The target was a bacterial GIY-YIG nuclease family protein.

Target sequence: MTEHNKTTAWWVYLLRCNDNSLYAGVTTDIQRRVTEHNNSKLGAKYTRARRPVSLAYLEAADNKSSACKREYQIRHLTKAKKEQLVSRYQAA

Starting nanobody (VHH), numbered sequentially along the chain: QVQLQESGGGLVQAGGSLRLSCTTSGFTSDIVRISWFRQAPGEEREFVGAILWLLGRTYYADSVKGRFTISRDNAKNTFYLQMNSLKTEDTAVYYCAASSNPFWGTIPESKGAYWGQGTQVTVSS

The predicted pose of the binder on its target:
């Protein structure tokens, strides 16, 4: 069947925080990272203060460099533009 | 190694119910989606539905909305397809597929996916 080309996955994501804000991040393991944000000191200070958080947006990136560039772009969007990104993703 | 195995198929009368299981192992961190597809003889493979469990979301083809439900058992790495109000046109081999595609919605076929071997569902009138 279809051959799988396994490489290290890079994810760019947005979390919905309990105050309805959106937090941007990158990771190689999205399940572990969401768990850390909700349950451990390894979560970011911003999200630890606003638990529970939930995954609202997920985007694959080819490598670390592109993931970081994309996270920077998303982080610098206005709140309204981040919300638009989330709503278009979830409506797809 | 990523592995999927479907089970729970069989013969059922129209109007009945059946629950399929997709038992998974060896998932890498890039796997974020489980999809169900089906293929009847002489037909192209058809998308049935998908779950992106980290987003808490499911999505279904129009032909099965309201009748089929996808869920996950975290403890056993098993995904279920609950099929209710079955019709003869639901007769097909059902496949589960795991992929790194984060797309929210219908996809015609999962490229780069890991596939199970399929389980036959036959709905008799």
């Amino acid at each position: 069947m279809t051959e799988h080309n396994k490489t290290t996955a890079w994810w760019v994501y947005l979390l919905r925080c309990n105050d309805n804000s959106l937090y941007a991040g990158v990771t190689t393991d999205i399940q572990r990272r969401v768990t850390e944000h909700n349950n451990s000191k390894l979560g970011a200070k911003y999200t630890r203060a606003r638990r529970p958080v939930s995954l609202a947006y997920l985007e694959a990136a080819d490598n670390k460099s592109s993931a970081c560039k994309r996270e920077y772009q998303i982080r610098h969007l206005t709140k309204a533009k981040k919300e638009q990104l989330v709503s278009r993703y979830q409506a797809a | 190694q990523v592995q999927l195995q479907e089970s729970g198929g069989g013969l059922v009368q129209a109007g009945g119910s059946l629950r399929l299981s997709c038992t998974t192992s060896g998932f890498t961190s890039d796997i974020v989606r489980i999809s169900w597809f089906r293929q009847a003889p002489g037909e192209e493979r058809e998308f049935v539905g998908a779950i992106l469990w980290l987003l808490g979301r499911t999505y279904y083809a129009d032909s099965v909305k309201g009748r089929f439900t996808i869920s996950r058992d975290n403890a056993k790495n098993t995904f279920y397809l609950q099929m209710n109000s079955l019709k003869t046109e639901d007769t097909a081999v059902y496949y589960c597929a795991a992929s790194s595609n984060p797309f929210w919605g219908t996809i015609p076929e999962s490229k780069g996916a890991y596939w199970g071997q399929g389980t036959q569902v036959t709905v008799s009138s």

All structures and outcomes described here were computed, and none was measured by experiment.

The variant D30->I + L55->V ranked lower than the starting design, which served as the parent. It replaced an acidic side chain in the binder's CDR1 with a hydrophobic one and shortened a leucine in CDR2. Neither design could be placed reliably on the target, so no contact explained the decline, and the effects of the two mutations could not be separated.

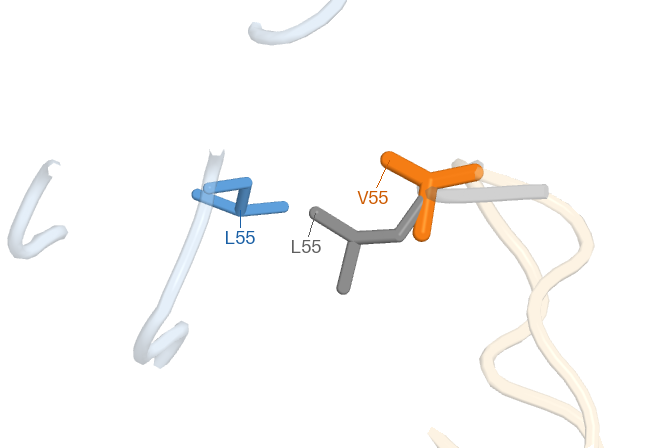
Binder L55->V beside target L55, with the parent laid onto the variant's pose, the old side chain in gray, the new one in orange and the target residue in blue. Here and below, any dashes link polar atoms that lie close in one sampled model; the description keeps to bonds found in a majority of the models.

V32->L + P102->D was predicted to be harmful. The CDR1 side chain grew by one carbon, while CDR3 exchanged a rigid proline ring for a negative charge. Either extra bulk or a looser, more polar loop could have been responsible, but the binding mode was uncertain both before and after.

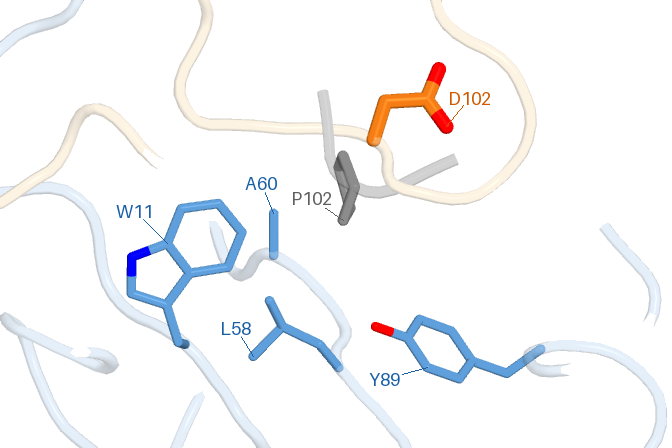
Binder P102->D with target W11, L58, A60 and Y89.

In CDR2, L55->M ranked worse than the parent. Methionine is hydrophobic like leucine, but longer, unbranched and more flexible. There were no dependable contacts to compare, although the result suggested that hydrophobicity alone did not satisfy this binder position.

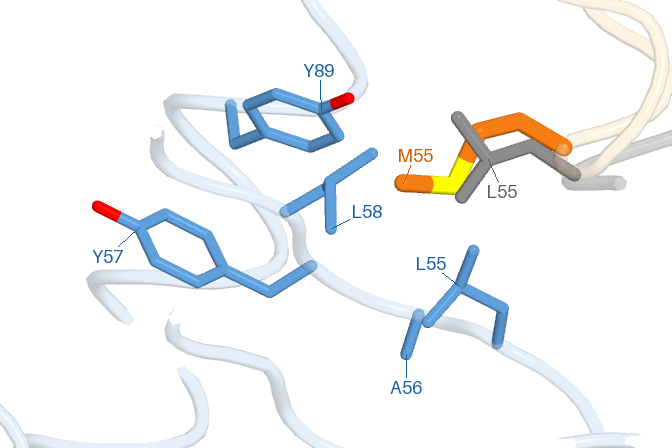
Binder L55->M with target L55, A56, Y57, L58 and Y89.

P102->L, in CDR3, was expected to hurt. Leucine kept the site nonpolar but released the constraint that proline imposes on the backbone. Since the aspartate variant had also lost that constraint, added flexibility was a plausible common cause, though the poses were too uncertain to confirm it.

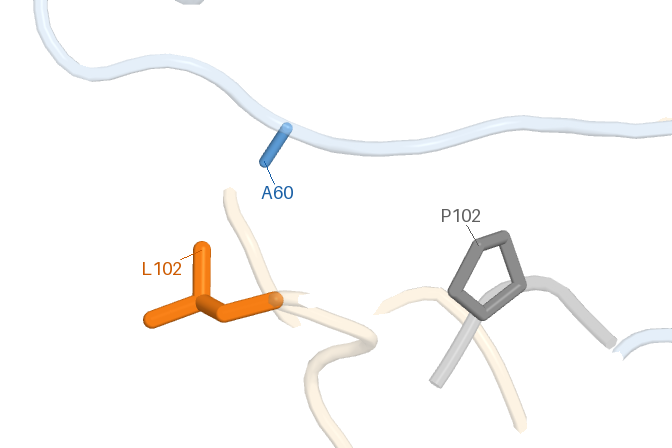
Binder P102->L near target A60, with the parent superimposed on the variant's pose.

With W104->S, the design ranked lower. A large indole ring in CDR3 gave way to a small hydroxyl-bearing side chain, removing much of the surface available for packing. What the ring might have packed against was unclear, as neither complex had a well-defined arrangement.

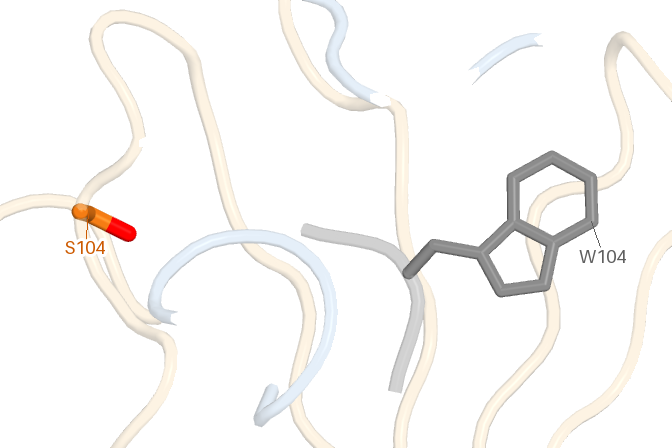
Binder W104->S, with the parent laid onto the variant's pose and no target residue close enough to draw.

At the same position, W104->V was also predicted to be harmful. Valine offered a nonpolar alternative to serine, but lacked the size and flat aromatic face of tryptophan. Together the two variants pointed to a need for a large side chain here, an inference made without a trustworthy pose.

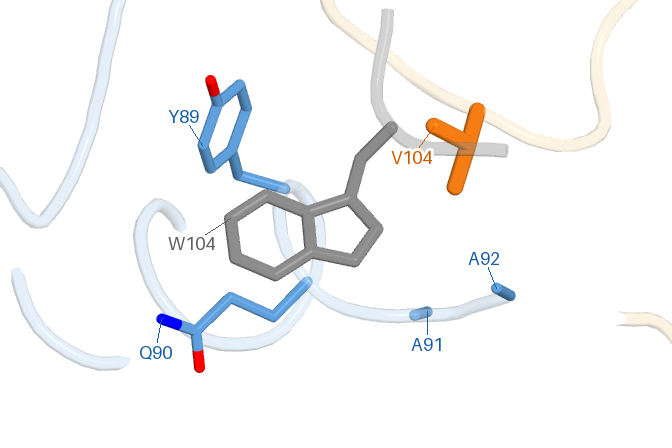
Binder W104->V with target Y89, Q90, A91 and A92.

Y114->T, at the end of CDR3, ranked worse. Threonine retained a hydroxyl group but gave up the reach and nonpolar surface of the tyrosine ring. That loss may have mattered, but the orientation on the target remained unresolved.

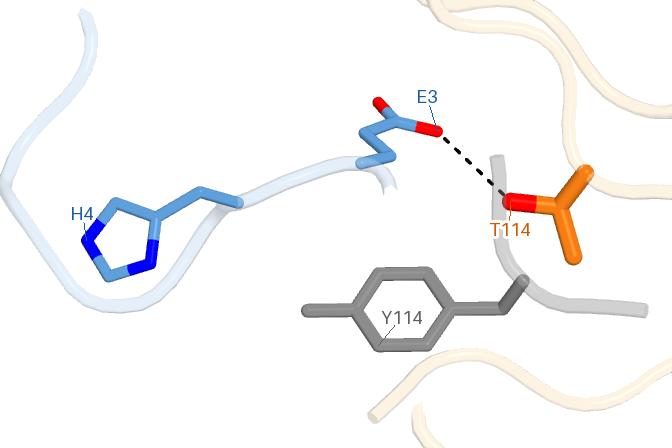
Binder Y114->T with target E3 and H4.

The nearby mutation G112->T was expected to hurt. It put a beta-branched side chain where CDR3 had carried none, narrowing the backbone conformations available. No reliable contacts showed whether the shape or the polarity of threonine was at fault.

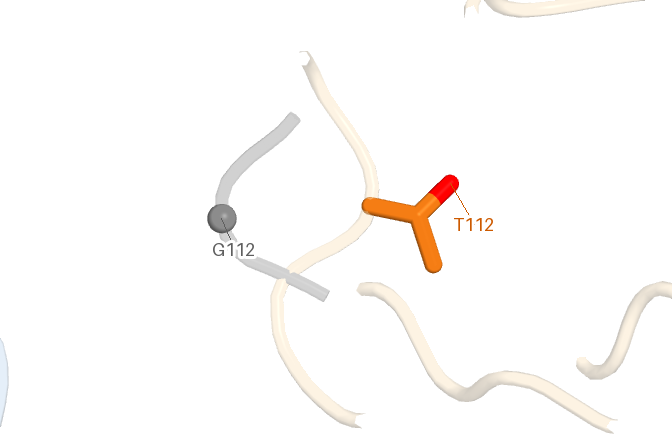
Binder G112->T, with the parent superimposed on the variant's pose and no target residue within drawing range.

G105->K ranked lower than the parent. Lysine brought a long, positively charged side chain to the middle of CDR3, where glycine may have allowed a tight turn or a close approach to the target. The predicted complexes were too uncertain to distinguish these possibilities, and the starting design remained the parent.

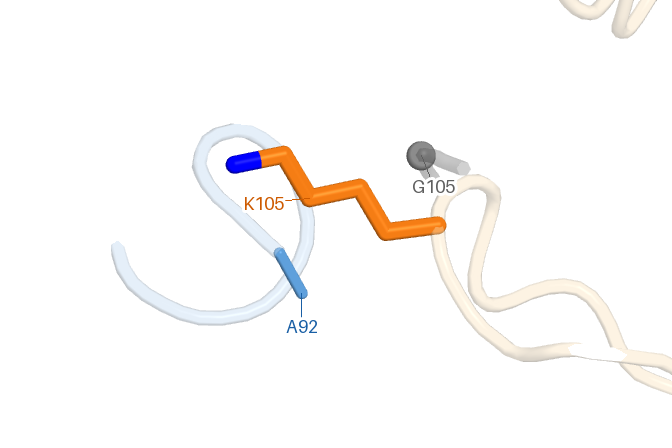
Binder G105->K with target A92.

F103->R was predicted to be helpful and was carried forward. The nanobody now adopted a well-defined pose, although the new arginine in CDR3 made no consistent contact with the target. Its own contacts therefore did not explain the gain. One possibility was that a charged side chain suited a largely exposed position better than a hydrophobic ring, allowing the surrounding loop to settle.

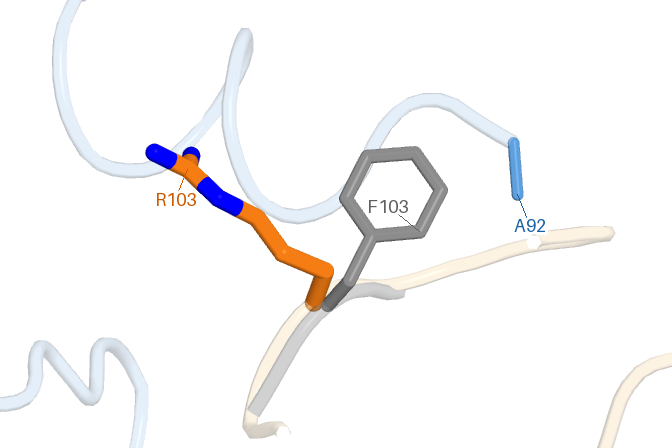
Binder F103->R with target A92.

Against this new parent, L54->D + L55->V ranked far worse. Binder L54 had rested on target Q31, and binder L55 had packed against target L55, A56 and Y89, whereas the variant could no longer be placed with confidence. Introducing a charge and shortening its neighbour probably weakened the fit of CDR2 to this mostly nonpolar patch, though neither mutation could be blamed individually.

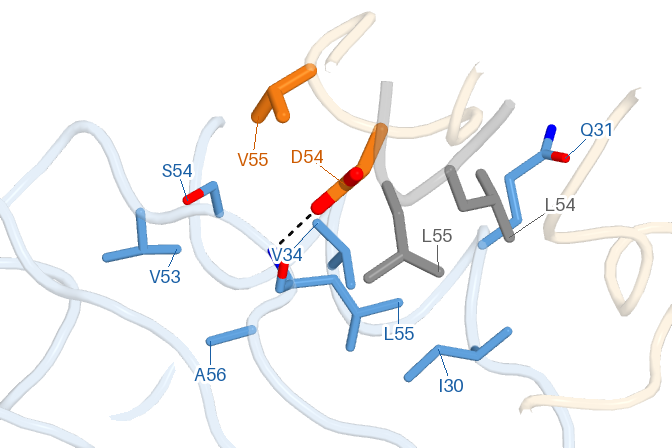
Binder L54->D + L55->V with target I30, Q31, V34, V53, S54, L55 and A56.

S29->T, in CDR1, was predicted to be very harmful. The parent's serine had formed a hydrogen bond to the backbone of target T28 and lain against target D29. With threonine, the pose became uncertain. Because both residues carry a hydroxyl, the added methyl group was the likely problem, perhaps crowding the site or turning the hydroxyl away from its partner.

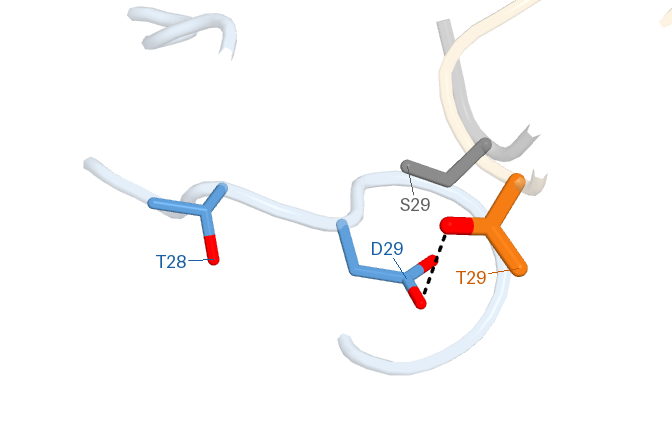
Binder S29->T with target T28 and D29.

The CDR3 variant S100->K + P102->V ranked much lower. In the parent, S100 had only grazed target W11, while P102 had packed against target W11 and L58 and formed a hydrogen bond through its backbone to target Y89. No reliable pose survived the change. A long, charged side chain beside the tryptophan, the loss of the proline ring, or both could have disturbed this hydrophobic contact.

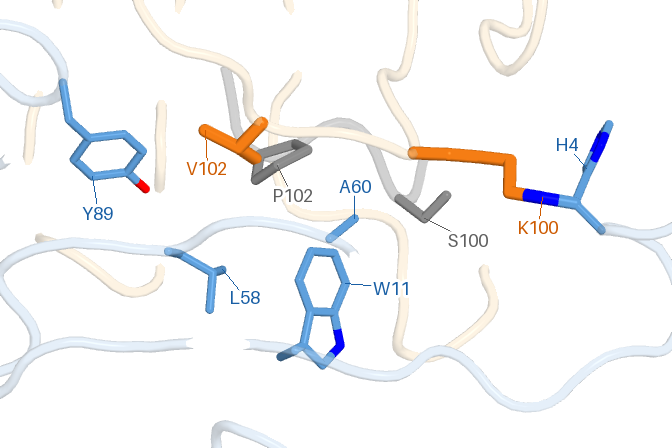
Binder S100->K + P102->V with target H4, W11, L58, A60 and Y89.

S100->Y was expected to hurt severely. The light contact between the serine and target W11 was not replaced by dependable aromatic packing, and the binding mode as a whole became unclear. As P102 was retained, a bulky residue at position 100 was sufficient for a large decline, suggesting that the site had little room to spare.

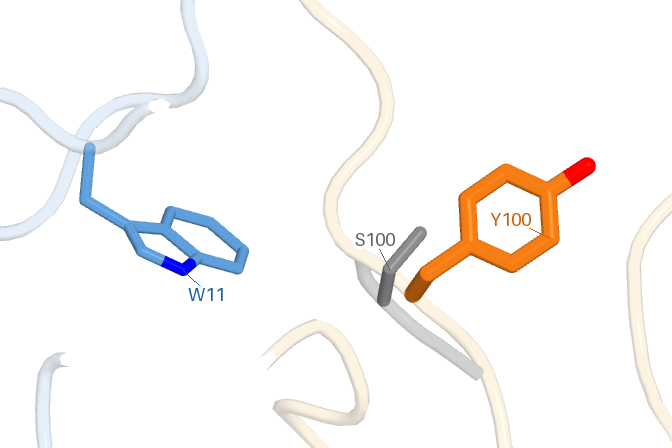
Binder S100->Y beside target W11, with the variant laid onto the parent's pose.

T106->P ranked far higher, and this variant became the parent. Neither threonine nor proline at this CDR3 position touched the target consistently, but binder W53, in CDR2, gained a hydrogen bond to target Q31. The benefit thus appeared to be indirect. Proline may have stiffened CDR3 in a shape that seated the other loops more favorably.

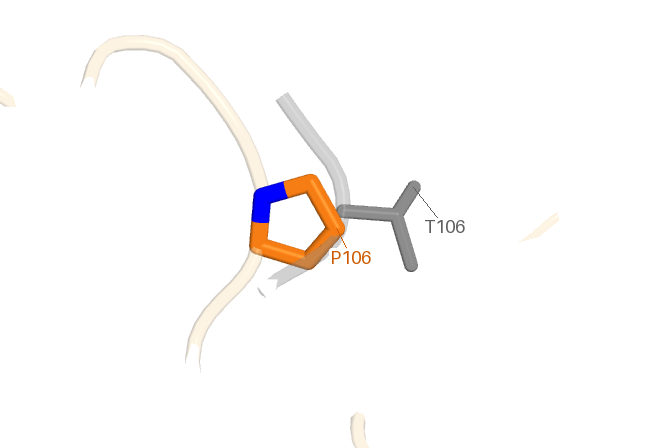
Binder T106->P, with no target residue near enough to be shown.

On that background, P102->A ranked worse. Alanine preserved the packing against target W11 and L58 and the backbone hydrogen bond to target Y89, yet the bond between binder W53 and target Q31 was lost. Every variant lacking P102 had ranked below its parent, consistent with the ring shaping the loop as well as supplying nonpolar surface.

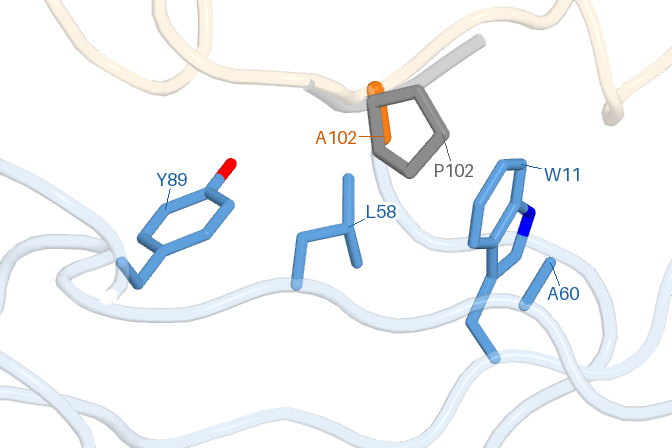
Binder P102->A with target W11, L58, A60 and Y89.

D30->E was predicted to be harmless, ranking about level with the parent, and was not retained. The CDR1 aspartate had brushed target A9 and W11, and glutamate added only a similarly faint contact with target T7. With the charge conserved, the extra methylene group seemed to matter little at this lightly engaged position.

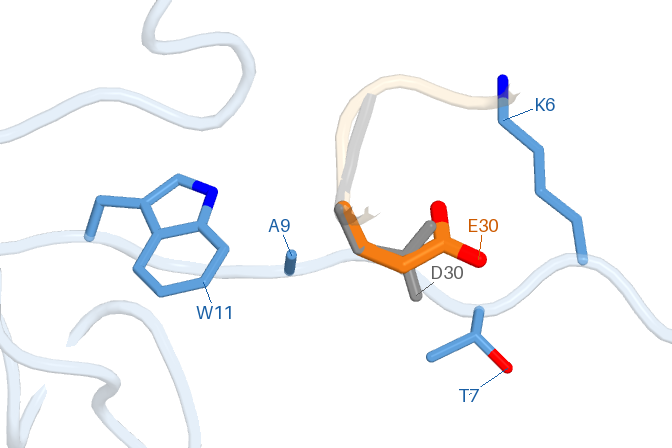
Binder D30->E with target K6, T7, A9 and W11.

G112->Y + Y114->L was expected to help, and both mutations were kept. Binder position 112 made no persistent target contact as either glycine or tyrosine. At position 114, a glancing contact with target N5 gave way to leucine packing against target H4. Elsewhere, binder V32 gained packing against target L58, as did binder R103 against target A92, suggesting a closer overall fit. Threonine had hurt at each mutated site in the starting design, so the choice of side chain or its background apparently mattered, but neither new mutation was tested alone.

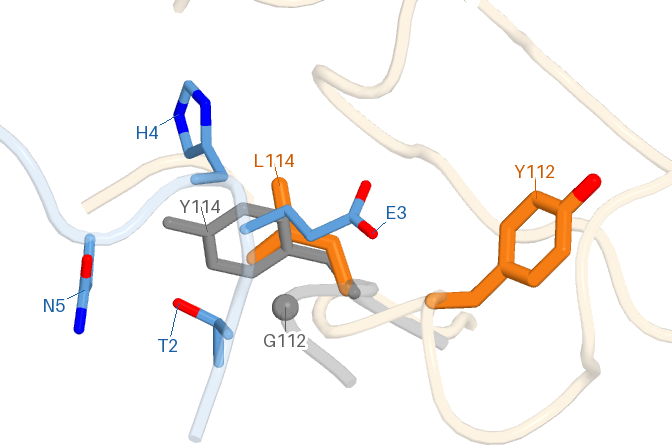
Binder G112->Y + Y114->L with target T2, E3, H4 and N5.

R103->M ranked far lower than the parent. The arginine had lain against target A92, and with methionine the complex lost its well-defined arrangement. Methionine is long and flexible but, like the original phenylalanine, uncharged and hydrophobic. The polar, charged end of arginine therefore seemed important, although its modelled contacts included no salt bridge or hydrogen bond to explain why.

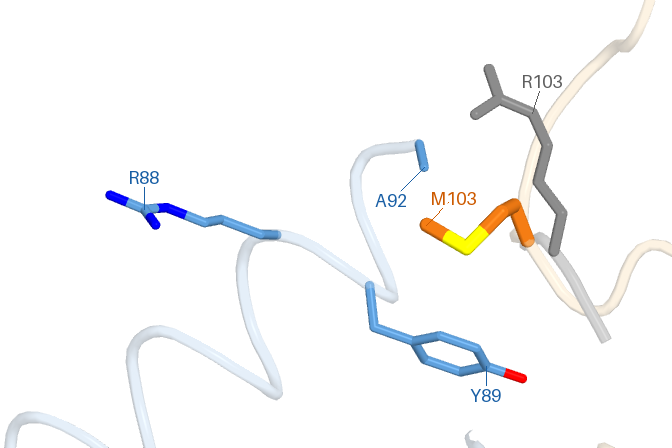
Binder R103->M with target R88, Y89 and A92.

The best design overall carried F103->R + T106->P + G112->Y + Y114->L, all in CDR3. It ranked far better than the starting nanobody, and its interface was predicted with confidence.

Final sequence: QVQLQESGGGLVQAGGSLRLSCTTSGFTSDIVRISWFRQAPGEEREFVGAILWLLGRTYYADSVKGRFTISRDNAKNTFYLQMNSLKTEDTAVYYCAASSNPRWGPIPESKYALWGQGTQVTVSS

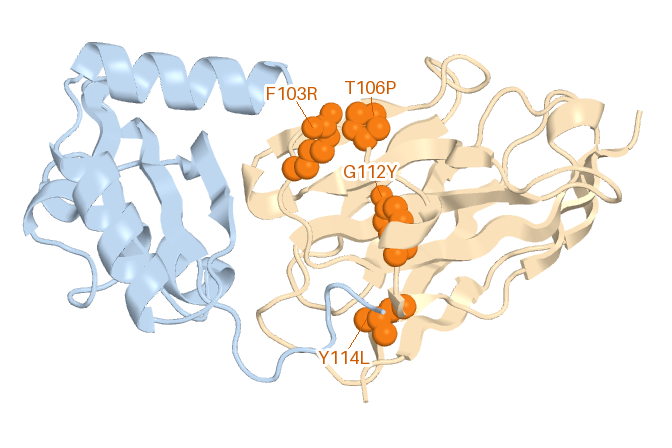
The whole final complex, with the target in pale blue, the binder in pale orange and the side chains that differ from the start as orange spheres.

The predictions favored a binder that covered the hydrophobic strand residues W11, L55 and L58 of the target, together with its helical residue Y89. Binder P102 was central, packing against target W11, L58 and E59 and bonding through its backbone to Y89, while binder V32 shared the W11 and L58 surface. Leucines suited CDR2, with binder L54 on target I30 and Q31, and binder L55 on target L55 and Y89. A large aromatic residue was preferred at binder position 104, where tryptophan lay against target Y89 and Q90 and formed a hydrogen bond to the Q90 backbone.

Around this core, the modelled hydrogen bonds joined binder S29 to the backbone of target T28, binder D30 to target H4, binder W53 to target Q31, and the backbone of binder G105 to that of target A92. The predictions also favored arginine at binder position 103, proline at 106, and tyrosine at 112 paired with a leucine at 114 that packed on target H4. Either acidic residue was tolerated at position 30 when tested. They weighed against enlarging the binder's small S29, S100 and G105, replacing P102, shrinking W104, altering the CDR2 leucine pair, or placing a hydrophobic side chain at position 103.